# Side-chain swaps in a minibinder for a bacterial NUDIX protein

The target is a bacterial NUDIX domain-containing protein.

Target sequence: MRHLTTRYHIDTPEDFITANQQTMLTRLATRAIVVRENQILMLYTQRYHDYSLPGGGVDAGEDIEQGLIRELQEETGAQDIRNINAFGLYEEYRPWLRDGHTSVNMLSYCFTCDIDNQLAETQFEAHEINNGMMPVWIDIDEAIEHNLETIANSSKKGLSIERETFLLKLIKQELLSQY

Starting binder sequence: VEEAEVIEDSDGSRRLWVAVLEQLDDGLHFVVYIYVLDEDGNITDNYSAYILSFDGNFDDDYRVITN

Modelled complex:
């Protein structure tokens, strides 16, 4: 799928990554883009004051589409997930201090897809519940404006907010420009 | 201090990564400080702080503190 961008987080600039490749983890993730008219299915996270696309890391032995379907079902209760099409790859490097690593190269495979009108119950993990995460349909301009305000004004920001806001702007431009 | 490590960039500049258990206003957290070191190896006021929640999953708070 097409490459959308590469972002180096402030503490893992490109020269740091080059010098420390031996301790870098590579992680695959999926992001779901479900739009209806000018609305998009997002997760709102109360702790970080942001809107994010449904998605997450791909499990060991799981293919990327299986990961997309699992995360979308778990986080939103989405049913009958179909018409999965490639949108683009968001690449980033950021700190990762676990199991002897210093950084992670996160590869976010983004897909458009369709779902049934009715959502089932979600299956959030404990940390998602503790962060106040909930699925919402929201106007894409409102999600972008809210995330931009959080970037500018919040003392607590999730590590993903710049990615999510970049993706939302691109989704608006490419998929929702007629609204 | 629970863990500390000095990490080097390709140009020879260094950062100190320090994980501590810290009481914040919403509870007890692991916090990772990443300090830029000067050429003599001293900690400078240029650093970032990352709050780790739970088992260090990716939903940790991110806060950049620079002087």
């Amino acid at each position: 799928m097409r490459h959308l961008t590469t972002r180096y987080h402030i503490d893992t600039p490109e020269d740091f990554i080059t010098a420390n490749q031996q301790t870098m983890l590579t992680r695959l993730a999926t992001r779901a883009i479900v739009v209806r008219e000018n609305q998009i299915l997002m997760l709102y996270t109360q702790r970080y004051h942001d809107y994010s696309l449904p998605g997450g890391g791909v499990d060991a032995g799981e293919d990327i589409e299986q990961g997309l379907i699992r995360e979308l079902q778990e986080e939103t209760g989405a049913q009958d997930i179909r018409n999965i099409n490639a949108f683009g790859l968001y690449e980033e490097y950021r700190p990762w201090l676990r199991d002897g690593h210093t950084s992670v190269n996160m590869l976010s495979y983004c897909f458009t897809c369709d779902i049934d009108n009715q959502l089932a119950e979600t299956q959030f993990e404990a940390h998602e519940i503790n962060n106040g995460m909930m699925p919402v349909w929201i106007d894409i301009d409102e999600a972008i404006e809210h995330n931009l305000e959080t970037i500018a004004n919040s003392s607590k920001k999730g590590l993903s907010i710049e990615r999510e806001t970049f993706l939302l702007k691109l989704i608006k431009q490419e998929l929702l420009s007629q609204y | 201090v629970e863990e500390a490590e000095v990490i080097e960039d390709s140009d020879g500049s260094r950062r100190l990564w320090v994980a501590v258990l810290e009481q914040l206003d919403d509870g007890l957290h692991f916090v990772v400080y990443i300090y830029v070191l000067d050429e003599d190896g001293n900690i400078t006021d240029n650093y970032s702080a990352y709050i780790l929640s739970f088992d260090g999953n990716f939903d940790d708070d991110y806060r950049v503190i620079t002087n």

Every structure and binding outcome here comes from computation rather than experiment.

1. Q: Evaluate the binder swap Arg15 to Lys: is the predicted binder better, worse or equivalent? A: Equivalent. Lysine keeps the salt bridge to target Asp11 but gives up arginine's packing on target Phe16, and the binder shifts its position. Either positive side chain seems able to serve here. The starting sequence remains the working design.

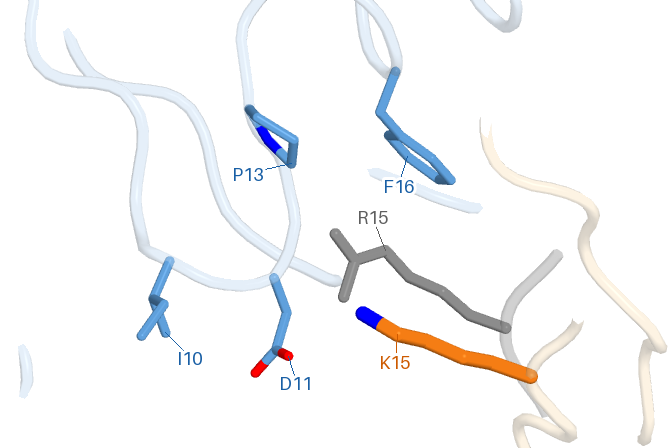
Binder Arg15 (gray) to Lys (orange), with target Ile10, Asp11, Pro13 and Phe16 in blue. In every panel, a dashed line is a polar contact in that particular model; a bond that most other predictions lack is treated as absent in the text.

2. Q: How does predicted affinity change with binder Phe54 to Pro? A: It holds steady. Neither residue makes a lasting target contact from this loop. The binder moves and loses packing against target Asp15 and Tyr48, apparently at little cost. The swap is not kept.

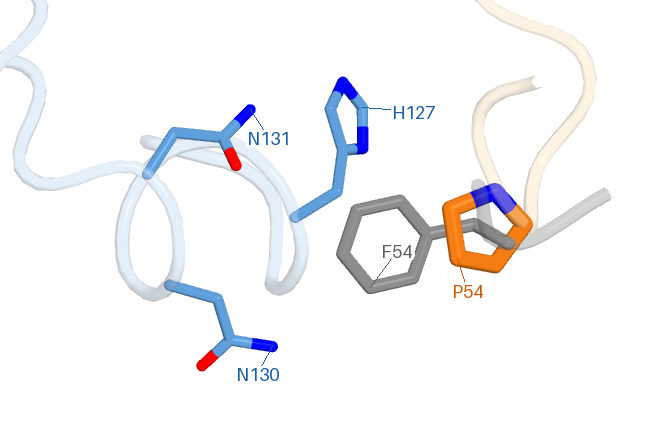
Binder Phe54 to Pro, with target His127, Asn130 and Asn131.

3. Q: Does binder Phe54 to Ser leave predicted binding intact? A: Yes, essentially untouched. Serine has no consistent partner on the target either. Trading a large ring for a small polar group makes so little difference that the ring probably adds little to binding. The working design stays as it is.

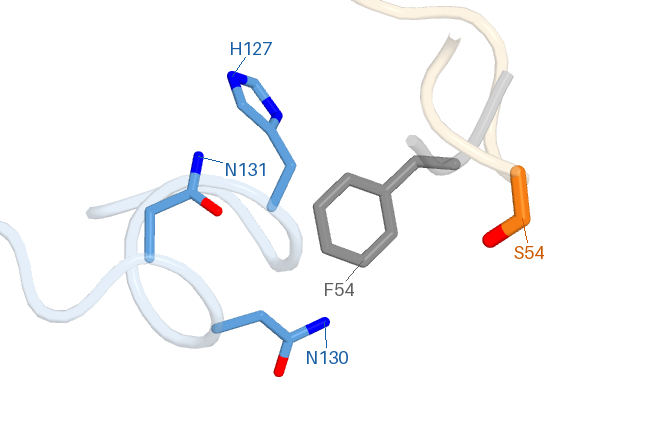
Binder Phe54 to Ser, shown with target His127, Asn130 and Asn131.

4. Q: Evaluate binder Glu8 to Asn, Asp11 to Lys and Asp55 to Ser together: better, worse or equivalent? A: A worse predicted binder, so the swaps are dropped. In the working design, the Glu8 backbone hydrogen-bonds to target Asn20, the binder's own Asp11 lies near the like-charged target Asp15, and Asp55 has no regular contact. Lysine might be expected to relieve that repulsion, but the variant cannot be placed reliably on the target, leaving the loss unexplained.

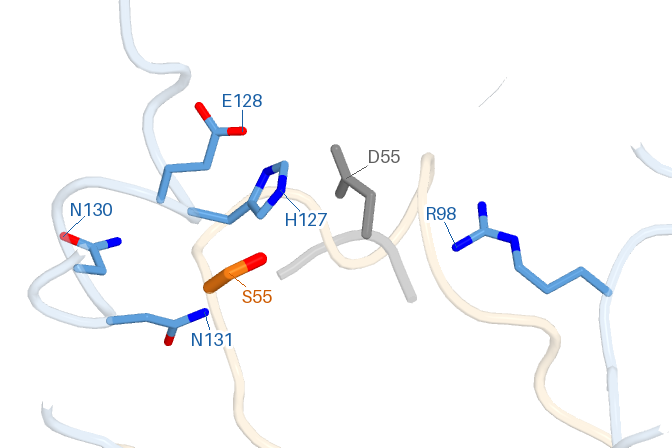
Binder Asp55 to Ser, overlaid on the earlier design's pose, with target Arg98, His127, Glu128, Asn130 and Asn131.

5. Q: What happens to predicted affinity with binder Phe54 to Ala? A: It holds steady. Alanine, like proline and serine, finds no lasting contact. The binder resettles, gaining contacts with target Arg98 and Arg94 while losing packing on target Asp15, Tyr48 and Leu159, changes that may cancel out. Phe54 stays in the working design.

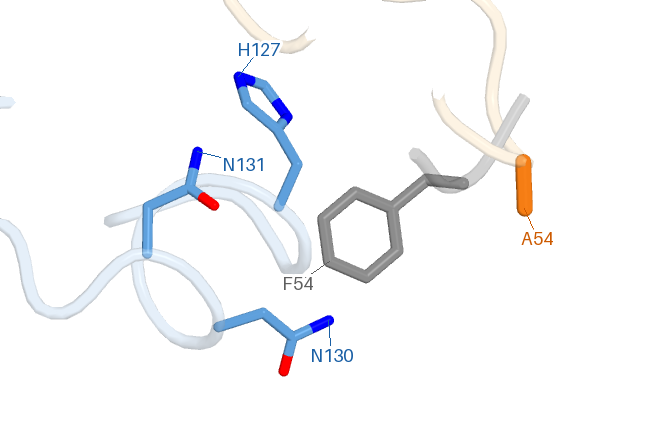
Binder Phe54 to Ala, with target His127, Asn130 and Asn131.

6. Q: Do binder Glu5 to Leu, Glu8 to Phe and Asp59 to Gln leave predicted binding intact? A: Yes, essentially unchanged. On the first strand, position 5 loses a faint contact with target Thr102, which Phe8 now grazes instead of bonding to target Asn20. In its loop, Gln59 only brushes target Leu159. The pose shifts, but neither new hydrophobic side chain finds much to pack against. None of the swaps is kept.

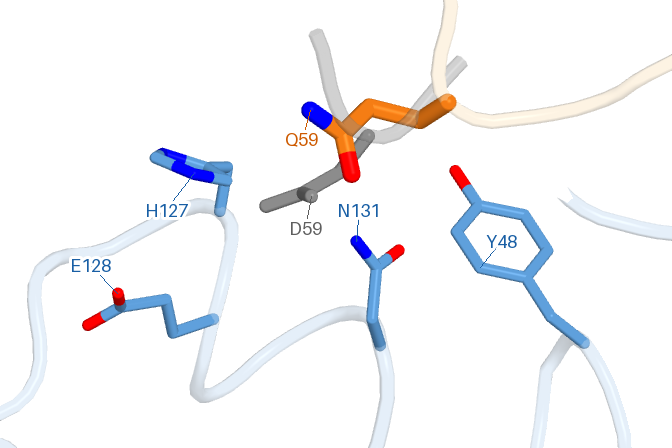
Binder Asp59 to Gln, with target Tyr48, His127, Glu128 and Asn131.

7. Q: Evaluate binder Leu52 to Tyr: better, worse or equivalent? A: A better predicted binder. Leucine on the fourth strand makes no steady contact, whereas tyrosine lies against target Arg94 and Trp96 and hydrogen-bonds to the backbone of target Pro95. Binder Phe30 also comes to rest on that tryptophan. The likely advantage is a longer side chain that offers both a flat packing surface and a polar tip. Tyr52 joins the working design.

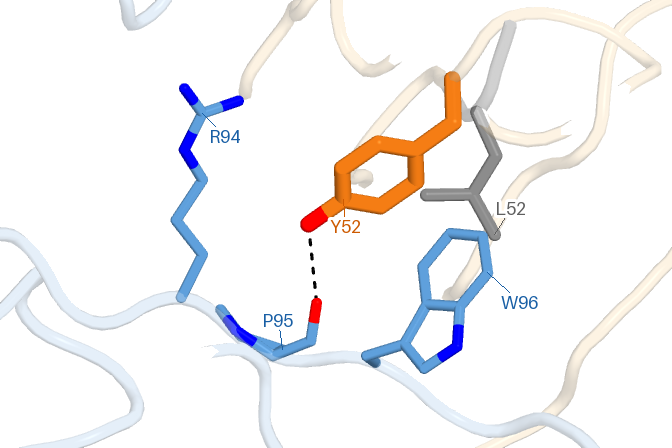
Binder Leu52 to Tyr, with the old binder overlaid on the new pose beside target Arg94, Pro95 and Trp96.

8. Q: How does predicted affinity respond to binder Glu3 to Gly, Phe30 to Arg and Asp61 to Ser? A: It falls sharply. Beforehand, Glu3 rests on target Leu97, Phe30 packs against target Trp96 and Arg98, and Asp61 shares a backbone hydrogen bond with target Leu159. The variant has no trustworthy bound arrangement. Arginine could be repelled by target Arg98, and glycine could loosen the first strand, but their effects cannot be separated. All three swaps are dropped.

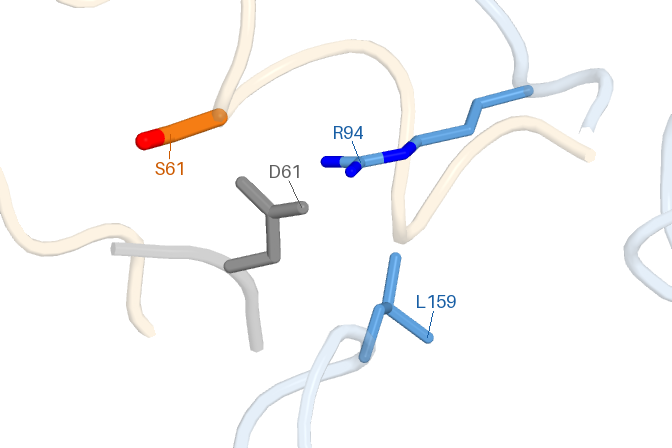
Binder Asp61 to Ser, overlaid on the earlier design's pose, with target Arg94 and Leu159.

9. Q: Do binder Asp9 to Tyr and Leu21 to Tyr leave predicted binding intact? A: Yes, and they improve it. Asp9 only grazes target Phe16 from the first strand, while Tyr9 covers target Asp11, Pro13 and Phe16 and hydrogen-bonds to that aspartate's backbone. On the second strand, Tyr21 hydrogen-bonds to target Arg98, where leucine had no partner. Both tyrosines plausibly help by reaching across a gap, and both are carried forward.

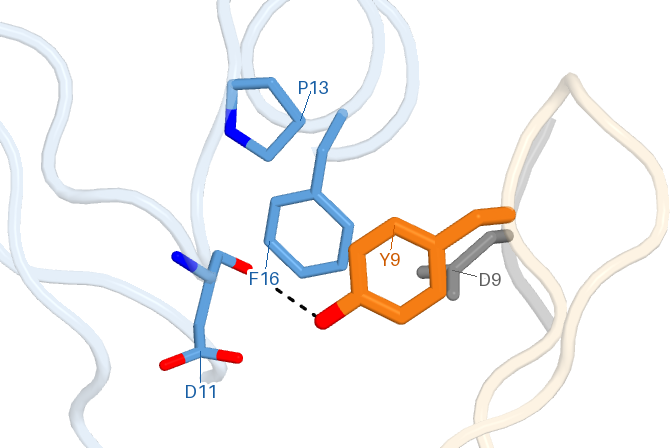
Binder Asp9 to Tyr, with target Asp11, Pro13 and Phe16.

10. Q: Evaluate binder Ala4 to Leu with Ser10 to Lys: better, worse or equivalent? A: Equivalent in the prediction. Position 4 only skims target Leu97 with either side chain. At loop position 10, a hydrogen bond to target Asp15 gives way to packing, without the salt bridge that opposite charges might suggest. New contacts from binder Asp60 and Asp61 bring no clear net gain, and the working design is unchanged.

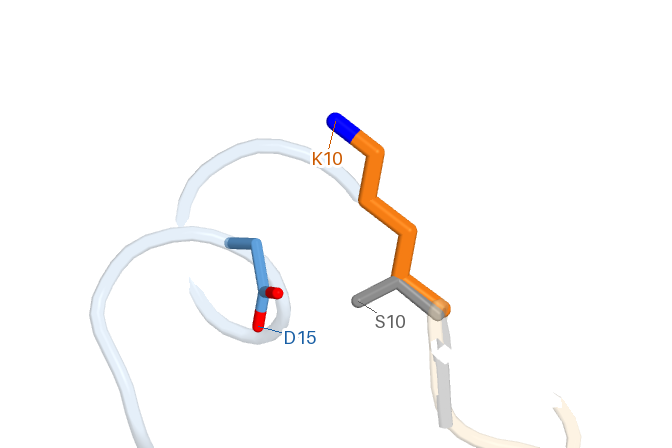
Binder Ser10 to Lys, with target Asp15.

11. Q: What does binder Tyr50 to Lys do to predicted affinity? A: It falls. From the fourth strand, Tyr50 packs against target His9, Asp11, Pro95 and Leu159 and hydrogen-bonds to the aspartate. Lysine keeps none of this. The pose shifts, and binder Ser48 and Tyr52 lose their hydrogen bonds too. A positive charge appears to be no substitute for the ring, even near an acid, so Tyr50 stays.

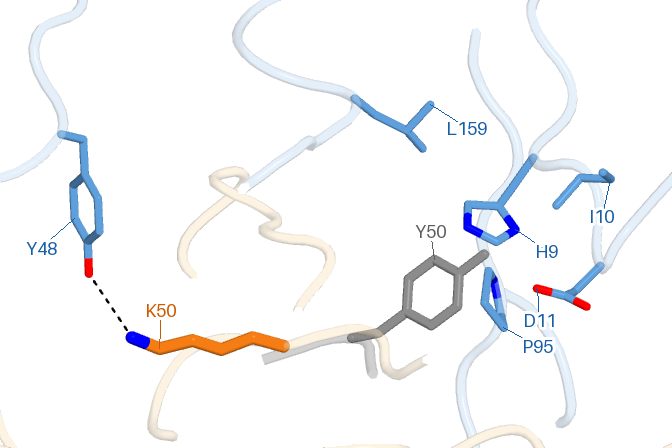
Binder Tyr50 to Lys, with target His9, Asp11, Tyr48, Pro95 and Leu159.

12. Q: Do binder Glu5 to Arg, Phe54 to Ala and Tyr62 to Glu leave predicted binding intact? A: Yes, and they strengthen it. Arg5 packs against target Leu97, which glutamate only brushed, and the Ala54 backbone hydrogen-bonds to target Arg98. Loop position 62 leaves target Tyr48 to form a salt bridge with target Arg94, along with packing and a backbone hydrogen bond at target Leu159. The charge pair is an appealing explanation, especially as Ala54 alone was neutral earlier, but the gain belongs to the set. All three enter the working design.

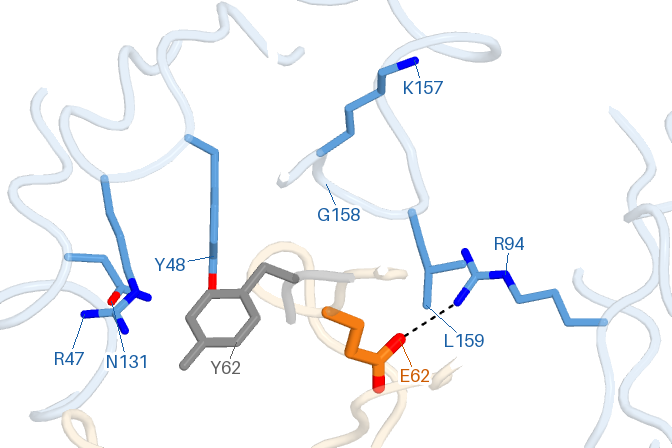
Binder Tyr62 to Glu, with target Arg47, Tyr48, Arg94 and Leu159.

13. Q: Evaluate binder Ile34 to Tyr with Asp59 to Ser: better, worse or equivalent? A: A far worse predicted binder. On the third strand, Tyr34 still meets target Asp11 and Pro95. Ser59 replaces packing on target His127 with a hydrogen bond and removes a like charge near target Glu125. These contacts do not explain so large a drop. Binder Phe30 does lose target Trp96, so the bulkier tyrosine may disturb nearby packing. Neither swap is kept.

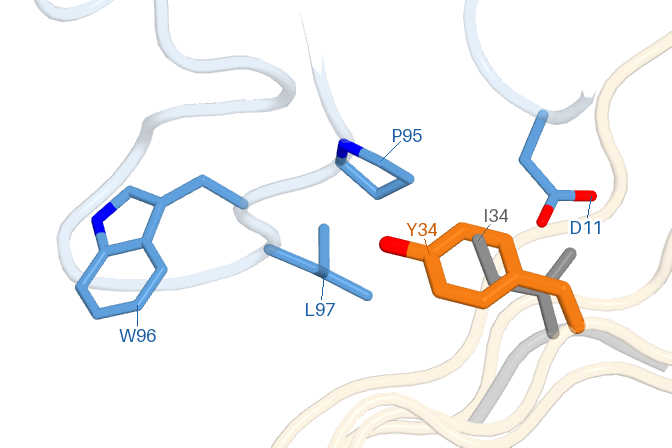
Binder Ile34 to Tyr, with target Asp11, Pro95, Trp96 and Leu97.

14. Q: How does predicted affinity change with binder Tyr9 to Ser, Arg15 to Lys and Asn57 to Glu? A: It falls. Serine loses all of tyrosine's contacts with target Asp11, Pro13 and Phe16. Lys15 retains the salt bridge to target Asp11, as in the neutral variant 1, and position 57 merely grazes target Arg27 either way. The missing ring is therefore the likeliest cause, and the working design stands.

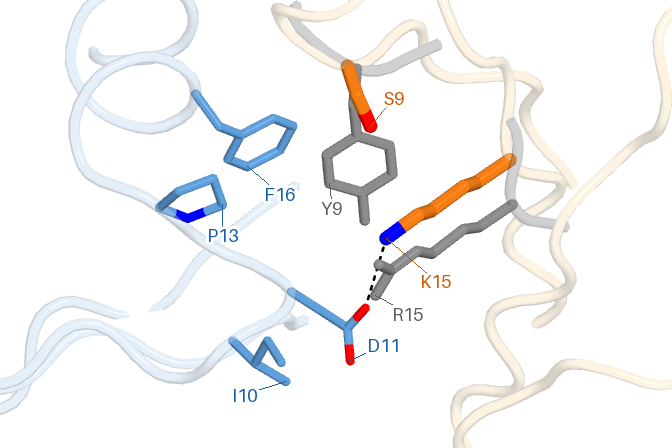
Binder Tyr9 to Ser and Arg15 to Lys, with target Ile10, Asp11, Pro13 and Phe16.

15. Q: Do binder Ser10 to Asn, Asp25 to Gln and Asp61 to Trp leave predicted binding intact? A: No, they impair it. Asn10 touches target Asp15 without serine's hydrogen bond, and Gln25 forfeits a salt bridge to target Arg47. Position 61 moves from target Tyr48 and His127 to target Arg94 and Leu159, while binder Glu62 loses its bridge to that arginine. The added packing apparently fails to repay the lost polar contacts, and these loop swaps are dropped.

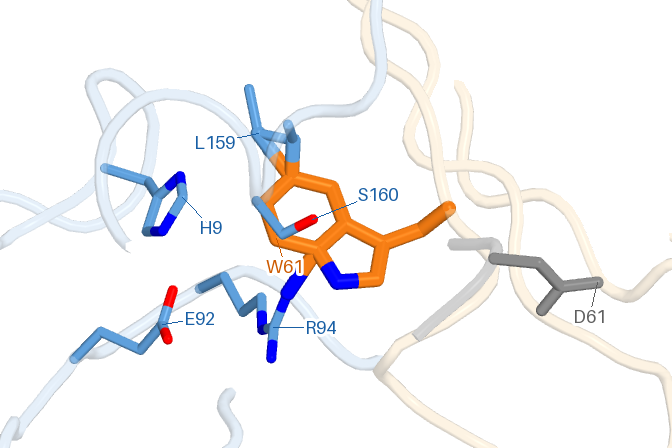
Binder Asp61 to Trp, with the old binder overlaid on the new pose beside target His9, Glu92, Arg94, Leu159 and Ser160.

16. Q: Evaluate binder Trp17 to Tyr, Ile34 to Arg and Glu62 to Val: better, worse or equivalent? A: Far worse in the prediction. From the second strand, Trp17 spans target Phe16, Pro95, Leu97 and Thr102, but tyrosine reaches only the leucine. Arg34 gains a salt bridge to target Asp11 and loses target Pro95. Val62 holds on to target Leu159 but cannot pair with target Arg94. Binder Glu3, Arg5 and Ala19 also come away from target Leu97. Thinner hydrophobic packing probably matters, though no single swap can be blamed. None is kept.

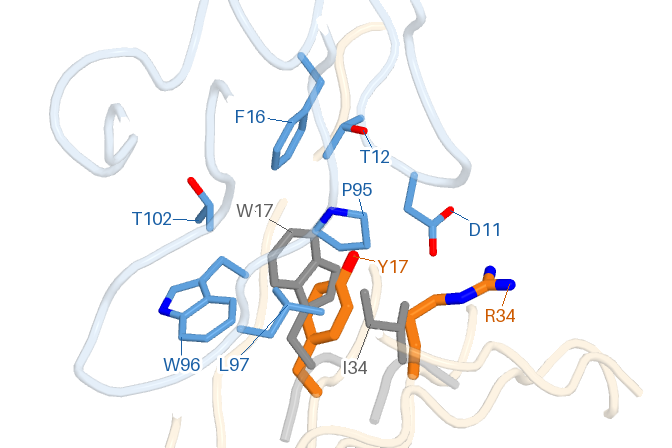
Binder Trp17 to Tyr and Ile34 to Arg, with target Asp11, Phe16, Pro95, Leu97 and Thr102.

17. Q: What happens to predicted affinity with binder Arg5 to His, Asp60 to Ala and Asp61 to Val? A: It falls. His5 still rests on target Leu97. Ala60 gives up salt bridges to target Arg31 and Arg163, and Val61 trades hydrogen bonds with target Tyr48 and His127 for glancing contacts. Losing the two loop acids seems to outweigh any relief from removing a like charge near target Glu75. The working design is retained.

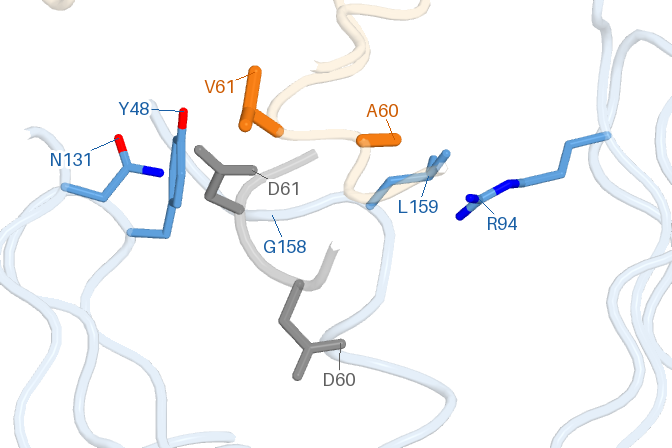
Binder Asp60 to Ala and Asp61 to Val, with the old binder overlaid on the new pose beside target Tyr48, Arg94, Asn131, Gly158 and Leu159.

18. Q: Does binder Glu62 to Arg leave predicted binding intact? A: No, it weakens it. Arginine settles against target Tyr48, abandoning the salt bridge to target Arg94 and both the packing and the backbone bond with target Leu159. This lone charge reversal supports the idea that position 62 benefits from an acid facing Arg94. Glu62 stays.

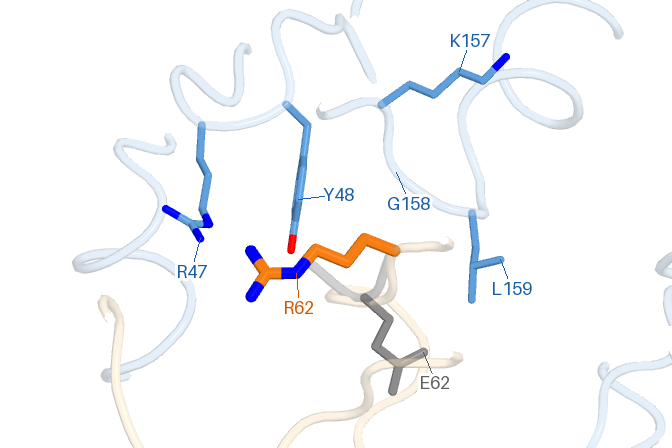
Binder Glu62 to Arg, with the old binder overlaid on the new pose beside target Arg47, Tyr48, Lys157, Gly158 and Leu159.

The best design overall is variant 12, which has a confidently modelled interface and is predicted to bind far better than the start. It carries Glu5 to Arg, Asp9 to Tyr, Leu21 to Tyr, Leu52 to Tyr, Phe54 to Ala and Tyr62 to Glu.

Final binder sequence: VEEARVIEYSDGSRRLWVAVYEQLDDGLHFVVYIYVLDEDGNITDNYSAYIYSADGNFDDDERVITN

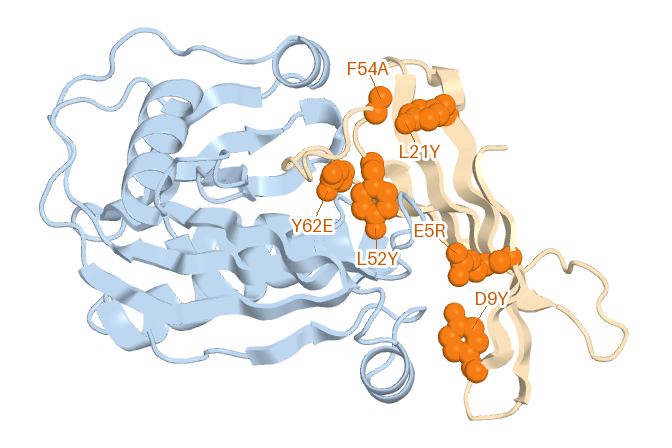
The final complex, with the target in pale blue, the binder in pale orange and the side chains that differ from the start as orange spheres.

Against this target, the predictions favor a sheet rich in aromatic side chains, laid over target Pro95, Trp96 and Leu97 and the patch formed by target Asp11, Pro13 and Phe16. The clearest evidence is for binder Tyr50 and Tyr52, each tested alone and each combining packing with a hydrogen bond. Grouped swaps also point to tyrosines at binder positions 9 and 21, a broad tryptophan at 17, phenylalanine at 30 and a compact isoleucine at 34.

In the binder's loops, the predictions favor acids facing the target's arginines. Glu62 opposite target Arg94 is the best supported, followed by Asp60 opposite target Arg31 and Arg163, and Asp25 opposite target Arg47. There is more freedom at binder position 15, where arginine or lysine pairs with target Asp11, and at position 54, which accepts every side chain tried.

The predictions argue against shrinking the contacting rings, replacing them with charged side chains, or removing or reversing the paired loop acids. Larger residues at binder position 34 also warrant caution, since both variants containing one are predicted to bind far worse, although each carries other swaps.